The target is UPF0738 protein AN957_08970, from Bacillaceae.

Target sequence: MKKKIKIINAEWNKNEELVLHVEEGASILEMKPMGQMLVDSDQLAFIYVVDKDDEYTYISIPESTWPKLKNALENCTAIYITDQNEQLLLTDFHEELSYLIENIKGNSNYGEVMVEKVEALFV

Starting minibinder sequence: GKPDKVNLDITDEQLRKLFKAMKKLRREKGDKKLLKADYDPEEDLVLLYFINDKGELYVIILHNGKLKTERIN

Predicted starting complex, target first:
């Protein structure tokens, strides 16, 4: 079972870049961004994959953050995660998220609810 | 969706291989839409099916640790 860390909040920094806050108690120290995203249709979340100590960890980015993700895509802005001590740039985020969105549209493999939510917001 | 369930059941090494193949397929053959994912743990087999904007169908096969990508139409 892969470790999963939830994003609980999203905010803009002073440079107008998107910063995703991990859940309290989670540490991102020494994480390496893998430039890979997945879909968690059961939880209505996007997953960004990081490596920590030679094991994959899933950063779960829930539906509540998606309006800000849309804005970040439209403006090609950088996206980071933070645990309040460290900050990590999520490499290839724009490319990976754009791919997932286009793959989900009209694709029943992702489930009706996920498809409807993505189509409603990201088109 | 099936892709996220497949990812939950497969090892980090299998995932690493599949991610590399998926990125290579996108780079070489254009953006792909995932049509289907099959996982058979008894055969140690993962199959990911993709279609591109030209209607070309590709399958990424990870079988017993060996990776292969084939066009099927």
């Amino acid at each position: 079972m892969k470790k999963k860390i939830k994003i609980i909040n999203a905010e803009w920094n002073k440079n107008e870049e998107l910063v995703l806050h991990v859940e309290e108690g989670a540490s991102i120290l020494e994480m390496k961004p893998m430039g890979q995203m997945l879909v968690d249709s059961d939880q209505l979340a996007f997953i960004y994959v990081v490596d920590k100590d030679d094991e994959y960890t899933y950063i779960s980015i829930p539906e509540s953050t998606w309006p800000k993700l849309k804005n970040a895509l439209e403006n090609c802005t950088a996206i980071y995660i933070t645990d309040q001590n460290e900050q990590l740039l999520l490499t290839d985020f724009h490319e990976e998220l754009s791919y997932l969105i286009e793959n989900i549209k009209g694709n029943s493999n992702y489930g009706e609810v996920m498809v409807e939510k993505v189509e409603a917001l990201f088109v | 969706g099936k892709p996220d369930k497949v990812n939950l059941d497969i090892t980090d090494e299998q995932l690493r291989k599949l991610f590399k193949a998926m990125k290579k397929l996108r780079r070489e053959k254009g953006d792909k839409k995932l049509l289907k994912a099959d996982y058979d743990p008894e055969e140690d087999l993962v199959l990911l099916y993709f279609i591109n904007d030209k209607g070309e169908l590709y399958v990424i096969i990870l079988h017993n640790g060996k990776l292969k990508t084939e066009r099927i139409n």

All structures and binding effects described here were computed, not measured.

The first variant combined L8Y, L15R and R26A. Computed against the starting design, it was strongly negative for binding. Binder Leu8, in a loop, had only grazed target Met1. On the binder's first helix, Leu15 had rested against target Tyr56, while Arg26 had formed a salt bridge with target Glu96 and leaned on Tyr99. The variant could not be placed reliably on the target, so its own contacts were unknown. The starting design remained the current lead.

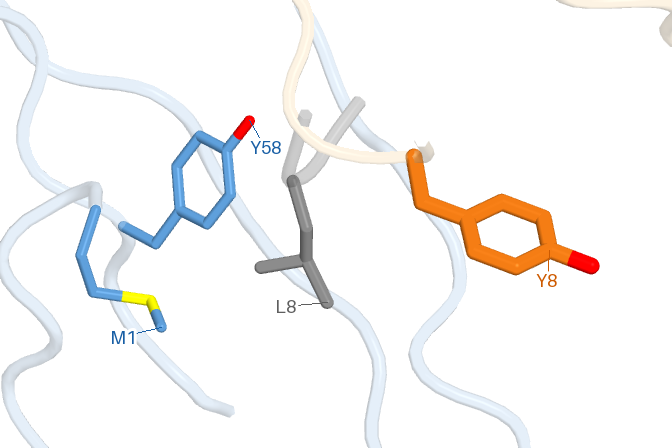
L8Y, overlaid on the earlier pose, with the old side chain in gray, the new one in orange, and target Met1 and Tyr58 in blue. Each close-up shows one of several predicted models, with close polar atoms joined by dashes; only those that persist from model to model count as bonds in the text.

Given R16L, F19G and R26Y, predicted binding dropped sharply. Of these binder helix residues, Phe19 had nestled among target Gln36, Leu38, Val49 and Tyr56, Arg16 had hydrogen-bonded to Tyr56, and Arg26 had paired with Glu96. No dependable complex emerged. Glycine cannot cover a hydrophobic patch and tends to loosen helices, which made F19G a plausible but unisolated cause.

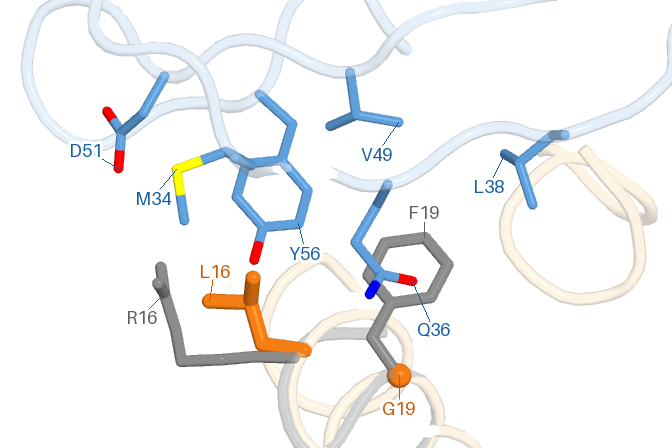
R16L and F19G, overlaid on the earlier pose, near target Gln36, Leu38, Val49 and Tyr56.

L15F on its own was expected to weaken the complex. Binder Leu15 had lain against target Tyr56, and with phenylalanine there the binding arrangement became uncertain. Both side chains are hydrophobic, so size or shape probably mattered as well.

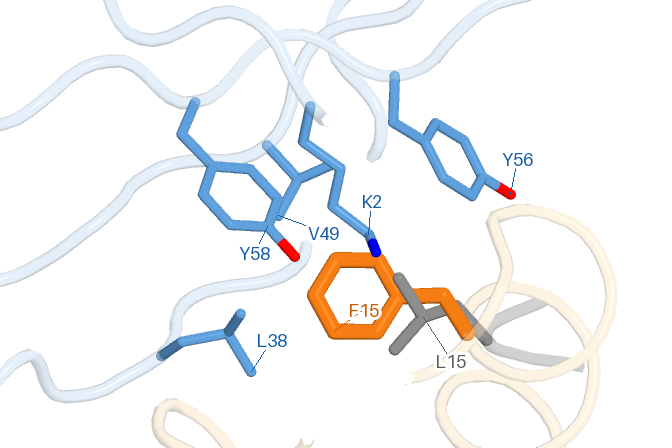
L15F with target Leu38, Val49, Tyr56 and Tyr58.

The L34Q variant was predicted to bind the target far better. In the binder's first strand, leucine and glutamine made the same backbone hydrogen bonds to target Asn103 and Asn107, so the local contacts did not explain the gain. Elsewhere, binder Pro3, Asp4 and Leu15 gained contacts with target Asn109, Ser41 and Tyr58, respectively, while binder Lys32 lost a backbone bond to target Tyr99. This variant became the current lead.

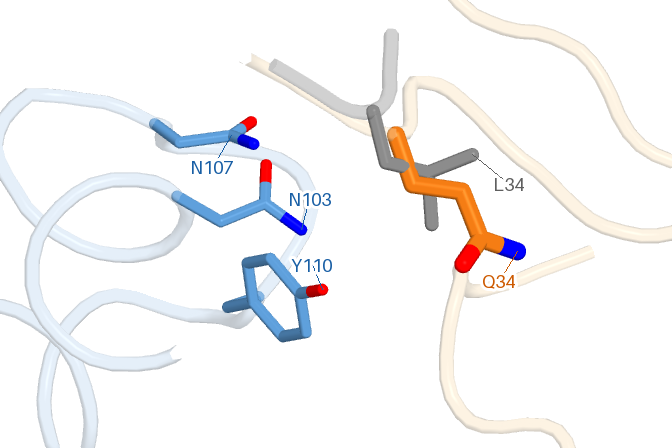
L34Q beside target Asn103, Asn107 and Tyr110.

When K33T was introduced, modelled binding weakened greatly. Binder Lys33, in the same strand, had lain against target Asn107. Threonine instead met target Tyr99 and made a backbone hydrogen bond to it, while binder Lys2 lost its links to target Ser41 and Asp42. A short, branched side chain may have lacked the reach this site needed.

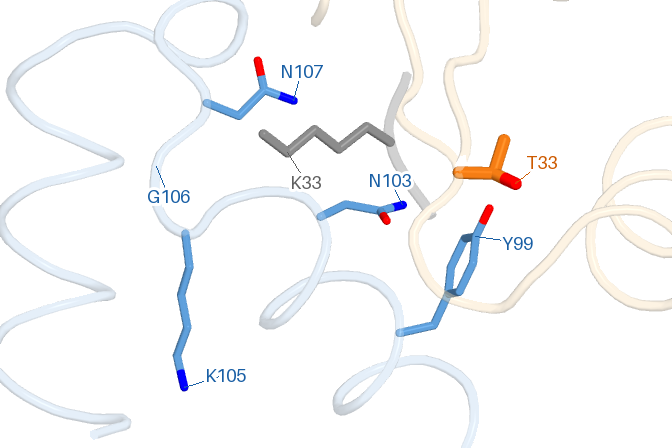
K33T with target Tyr99, Asn103, Lys105 and Asn107.

Compared with the current lead, D12I, L15Y and D31V together were computed to be very unfavorable for binding. Binder Asp12, early in the helix, had formed a salt bridge with target Lys2 and a hydrogen bond to the Tyr56 backbone, and an isoleucine side chain can supply neither. Binder Leu15 had contacted target Tyr56 and Tyr58, whereas binder Asp31, in a loop, had only brushed Tyr99. No reliable placement was found, and the three effects could not be separated.

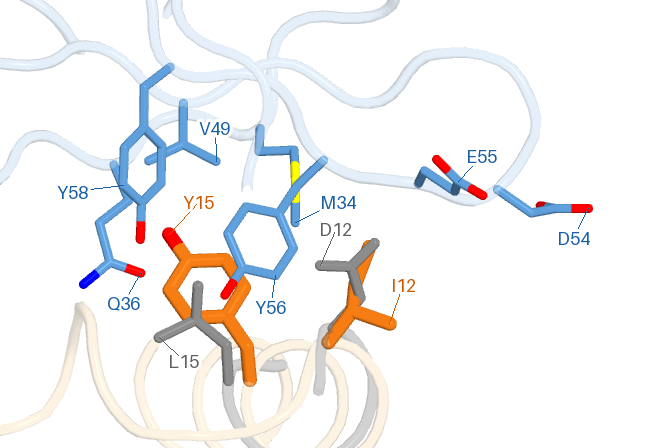
D12I and L15Y near target Val49, Asp54, Glu55, Tyr56 and Tyr58.

With K2E, I10K and D12V, predicted binding fell steeply. Binder Lys2 had bonded to target Ser41 and Asp42, while the backbone of binder Ile10 and the side chain of Asp12 had held target Lys2. The new geometry was uncertain, but charge offered a possible explanation: the mutations put an acid where target Asp42 had been bound, added a base near target Lys2, and removed that lysine's acidic partner.

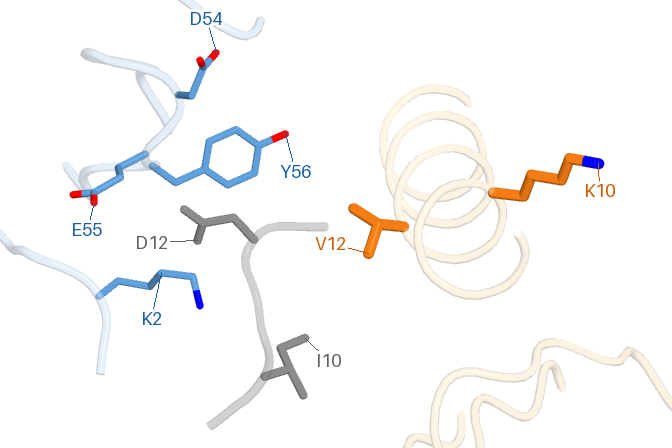
D12V and I10K, overlaid on the earlier pose, near target Lys2, Asp54, Glu55 and Tyr56.

The combination of R16Q, K33G and Q34K was expected to weaken the complex severely. Binder Arg16 had bonded to target Tyr56, binder Lys33 had touched target Asn107, and the backbone of binder Gln34 had bonded to target Asn103 and Asn107. Glycine may have made the strand too flexible, although no trustworthy structure was available to support this.

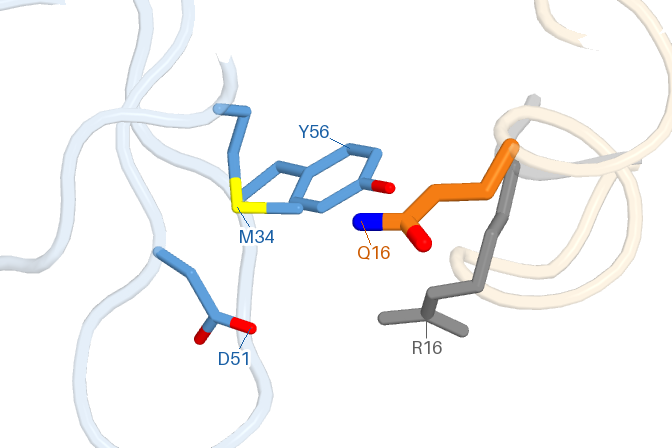
R16Q, overlaid on the earlier pose, with target Met34, Asp51 and Tyr56.

The variant carrying K2R, N7D and L35M was predicted to bind worse. Binder Arg2 kept the bonds to target Ser41 and Asp42, and binder Met35 kept the strand's backbone bond to target Asn109. Binder Asn7 had skimmed target Asp42, whereas Asp7 made no steady contact, perhaps because the two acids repelled each other. Binder Arg16 also lost its hydrogen bond to target Tyr56. No single mutation could be blamed.

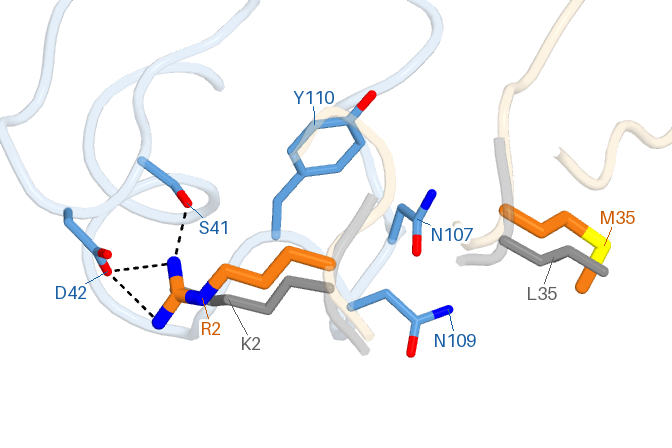
K2R and L35M with target Ser41, Asp42 and Asn109.

Once P3F, V6F and D31R were introduced, computed binding became much weaker. Binder Pro3 had sat against target Asn109 and Tyr110, but Phe3 merely grazed Leu38. Binder Phe6 kept valine's contacts with target Asp40 and Tyr58, reached target Lys2, Lys4 and Ile47, and made a backbone bond with Val39. Binder position 31 traded a faint contact with target Tyr99 for one with Glu102. The added contacts apparently did not offset the losses, which included the salt bridge from binder Lys2 to target Asp42.

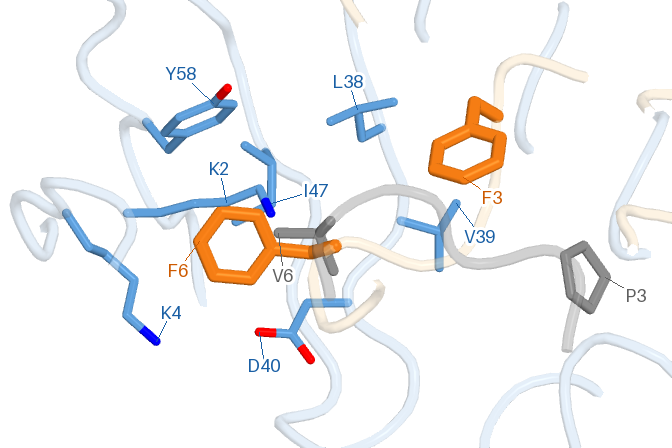
V6F and P3F near target Leu38, Val39, Asp40, Ile47 and Tyr58.

Set against the current lead, D4V, D12Q and K23H were computed to be strongly negative for binding. Binder Asp4 had hydrogen-bonded to target Ser41, despite lying near the like charge of Asp40. Binder Asp12 had paired with target Lys2, and binder Lys23, on the helix, with target Glu96 and the Gly35 backbone. The variant had no credible bound arrangement, possibly because several polar anchors were changed at once.

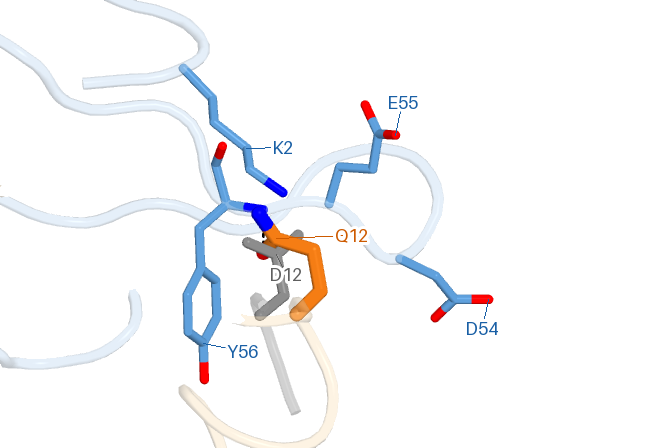
D12Q with target Lys2, Asp54, Glu55 and Tyr56.

Given D31T alone, predicted binding rose substantially. Threonine, like aspartate, scarcely touched target Tyr99, so its own contacts did not account for the result. Nearby, binder Lys32 regained its backbone bond to Tyr99 and binder Lys33 settled against target Asn103, suggesting a better-seated loop and strand. This came despite binder Arg16 and Phe19 losing their packing with target Tyr56, and binder Leu35 its bond to Asn109. The current lead now carried L34Q and D31T.

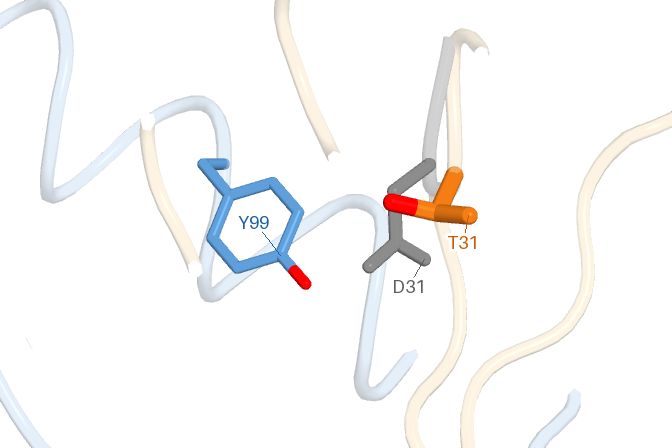
D31T beside target Tyr99.

K33F was expected to leave the complex much weaker. Binder Lys33 had hydrogen-bonded to the backbones of target Glu102 and Lys105 while lying along Asn103 and Asn107. Phenylalanine kept only the Asn103 contact, and binder Lys2 let go of target Ser41 and Asp42. Lysine's long chain and charged tip probably suited the backbone carbonyls at the end of this target helix, a role that phenylalanine, threonine and glycine could not fill.

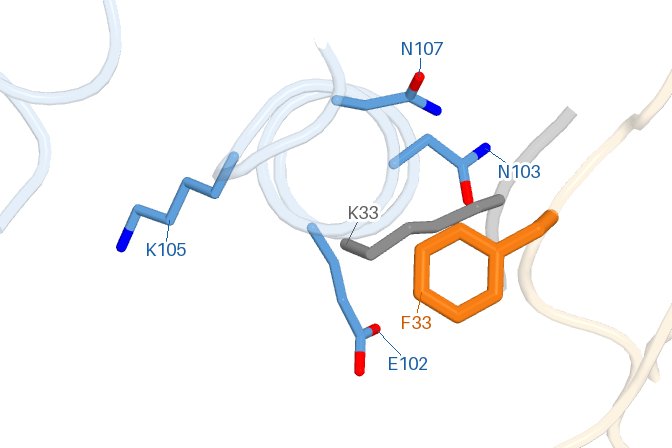
K33F with target Glu102, Asn103, Lys105 and Asn107.

The D12Q, L15M and F50Y variant was modelled as binding far worse. Binder Gln12 bonded to the backbones of target Asp54 and Tyr56 but lacked aspartate's salt bridge to target Lys2. Binder Met15 kept target Tyr56 and lost Tyr58, while position 50, in the binder's second strand, stayed at the fringe of target Tyr99. The missing charge was a likely contributor, though it was not tested alone.

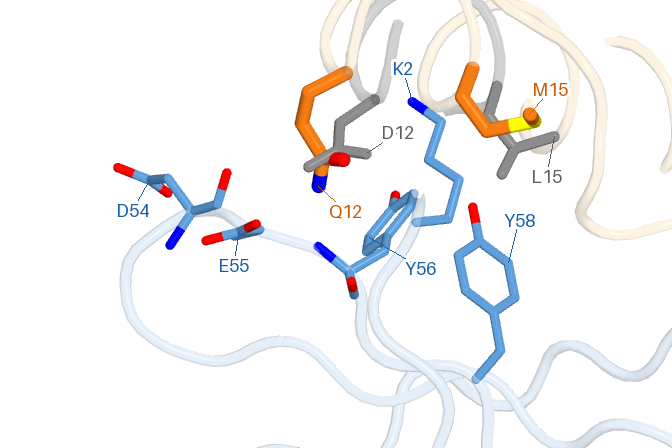
D12Q and L15M near target Lys2, Asp54, Tyr56 and Tyr58.

When K2L, V6Y and D12M were introduced, predicted binding weakened markedly. The binder shifted on the target. Its residue 2 exchanged bonds to target Ser41 and Asp42 for contact with Leu38, and its residue 6 left target Asp40 and Tyr58, barely reaching Asn109. Binder Met12 lay against target Glu55 and Tyr56 with no bridge to target Lys2. The lost charge pairs may have helped keep the binder in register.

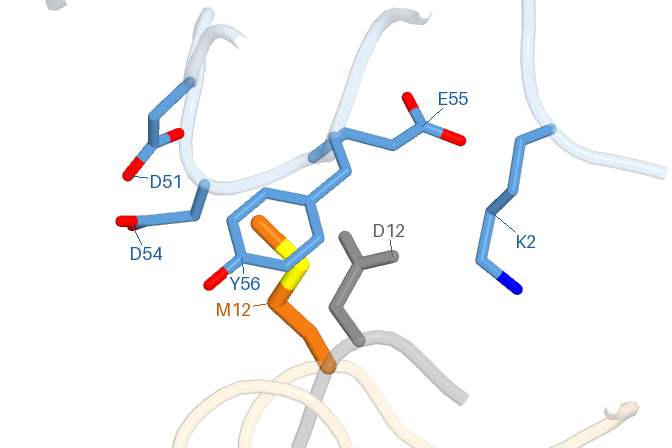
D12M with target Lys2, Asp51, Asp54, Glu55 and Tyr56.

Computed against the current lead, P3S was about flat for binding. Binder Pro3 had rested on target Asn109 and Tyr110, whereas serine hydrogen-bonded to Asn109. The backbone of binder Gly1 took over from binder Lys2 in bonding to target Ser41 and Asp42. These exchanges seemed to cancel, and the mutation was not kept.

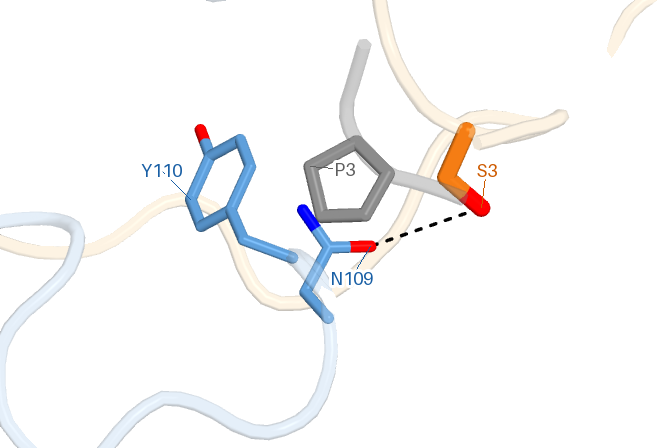
P3S beside target Asn109 and Tyr110.

With L35R, predicted binding dropped a long way. Binder Leu35 had been only lightly in touch with target Asn109, and the arginine variant restored a backbone bond there, so the local change did not explain the outcome. Binder Lys2 again lost target Ser41 and Asp42, which hinted at an indirect effect on the N-terminal loop.

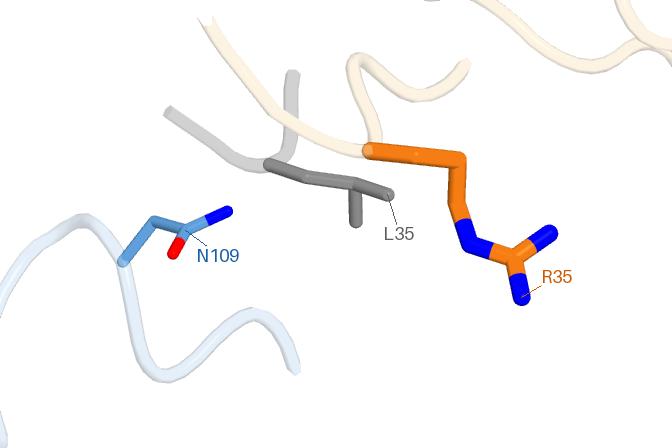
L35R beside target Asn109.

Together, K5I, V6P and I10L were expected to strengthen the complex. In the binder's N-terminal loop, Ile5 kept lysine's contact with target Leu38, Pro6 kept target Tyr58 while exchanging Asp40 for Leu38 and Val39, and Leu10 preserved the backbone bond to target Lys2. Binder Asn7 gained a hydrogen bond to target Asp42, and binder Phe19 returned to Tyr56, although binder Leu15 and Lys32 lost target Tyr58 and Tyr99, respectively. A stiffer, more hydrophobic loop may have suited this nonpolar stretch of target strand, but the credit belonged to the set. All three mutations were kept.

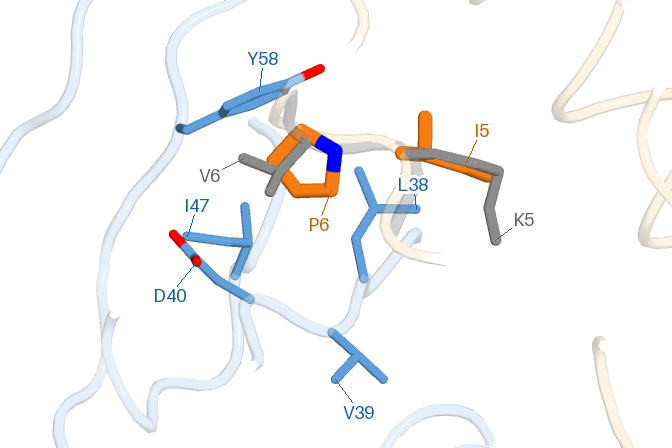
V6P and K5I with target Leu38, Val39, Asp40, Ile47 and Tyr58.

The best design overall carried K5I, V6P, I10L, D31T and L34Q. It was predicted to bind far better than the starting design, with a confidently modelled interface.

Final sequence: GKPDIPNLDLTDEQLRKLFKAMKKLRREKGTKKQLKADYDPEEDLVLLYFINDKGELYVIILHNGKLKTERIN

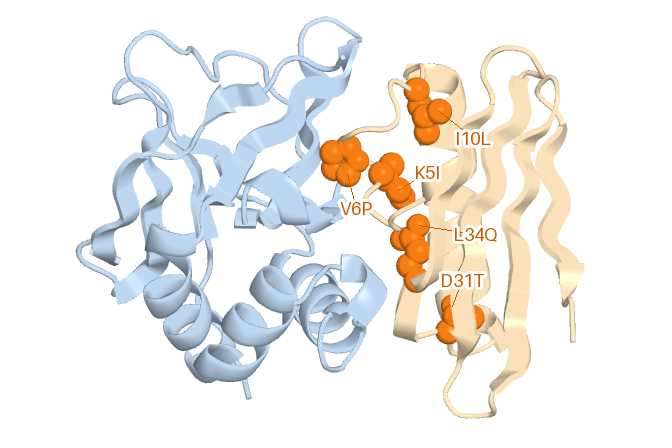
The whole final complex, with the target in pale blue, the binder in pale orange, and side chains that differ from the start as orange spheres.

For this target, the predictions favored hydrophobic cover over the strand surface formed by Leu38, Val39, Val49, Tyr56 and Tyr58. The binder supplied it with Ile5 and Pro6 in the loop and Leu15 and aromatic Phe19 on the helix. Around that patch, the favored design matched charges: binder Lys2 with target Asp42, binder Asp12 with target Lys2, and binder Lys23 and Arg26 with target Glu96. Every variant that replaced Asp12 fared far worse, although none of these charged positions was mutated alone.

Single mutations gave the clearest guidance. Facing the target from Tyr99 to Asn109, the predictions preferred threonine to aspartate at binder position 31, a long hydrogen-bonding lysine at 33, glutamine to leucine at 34, and leucine to arginine at 35, while position 3 accepted proline or serine. They argued against a short or aromatic residue at 33 and an aromatic ring at 15. On the weaker evidence of combined mutations, they also disfavored bulky rings at 6, glycine at 19, and removing the charges that paired with the target.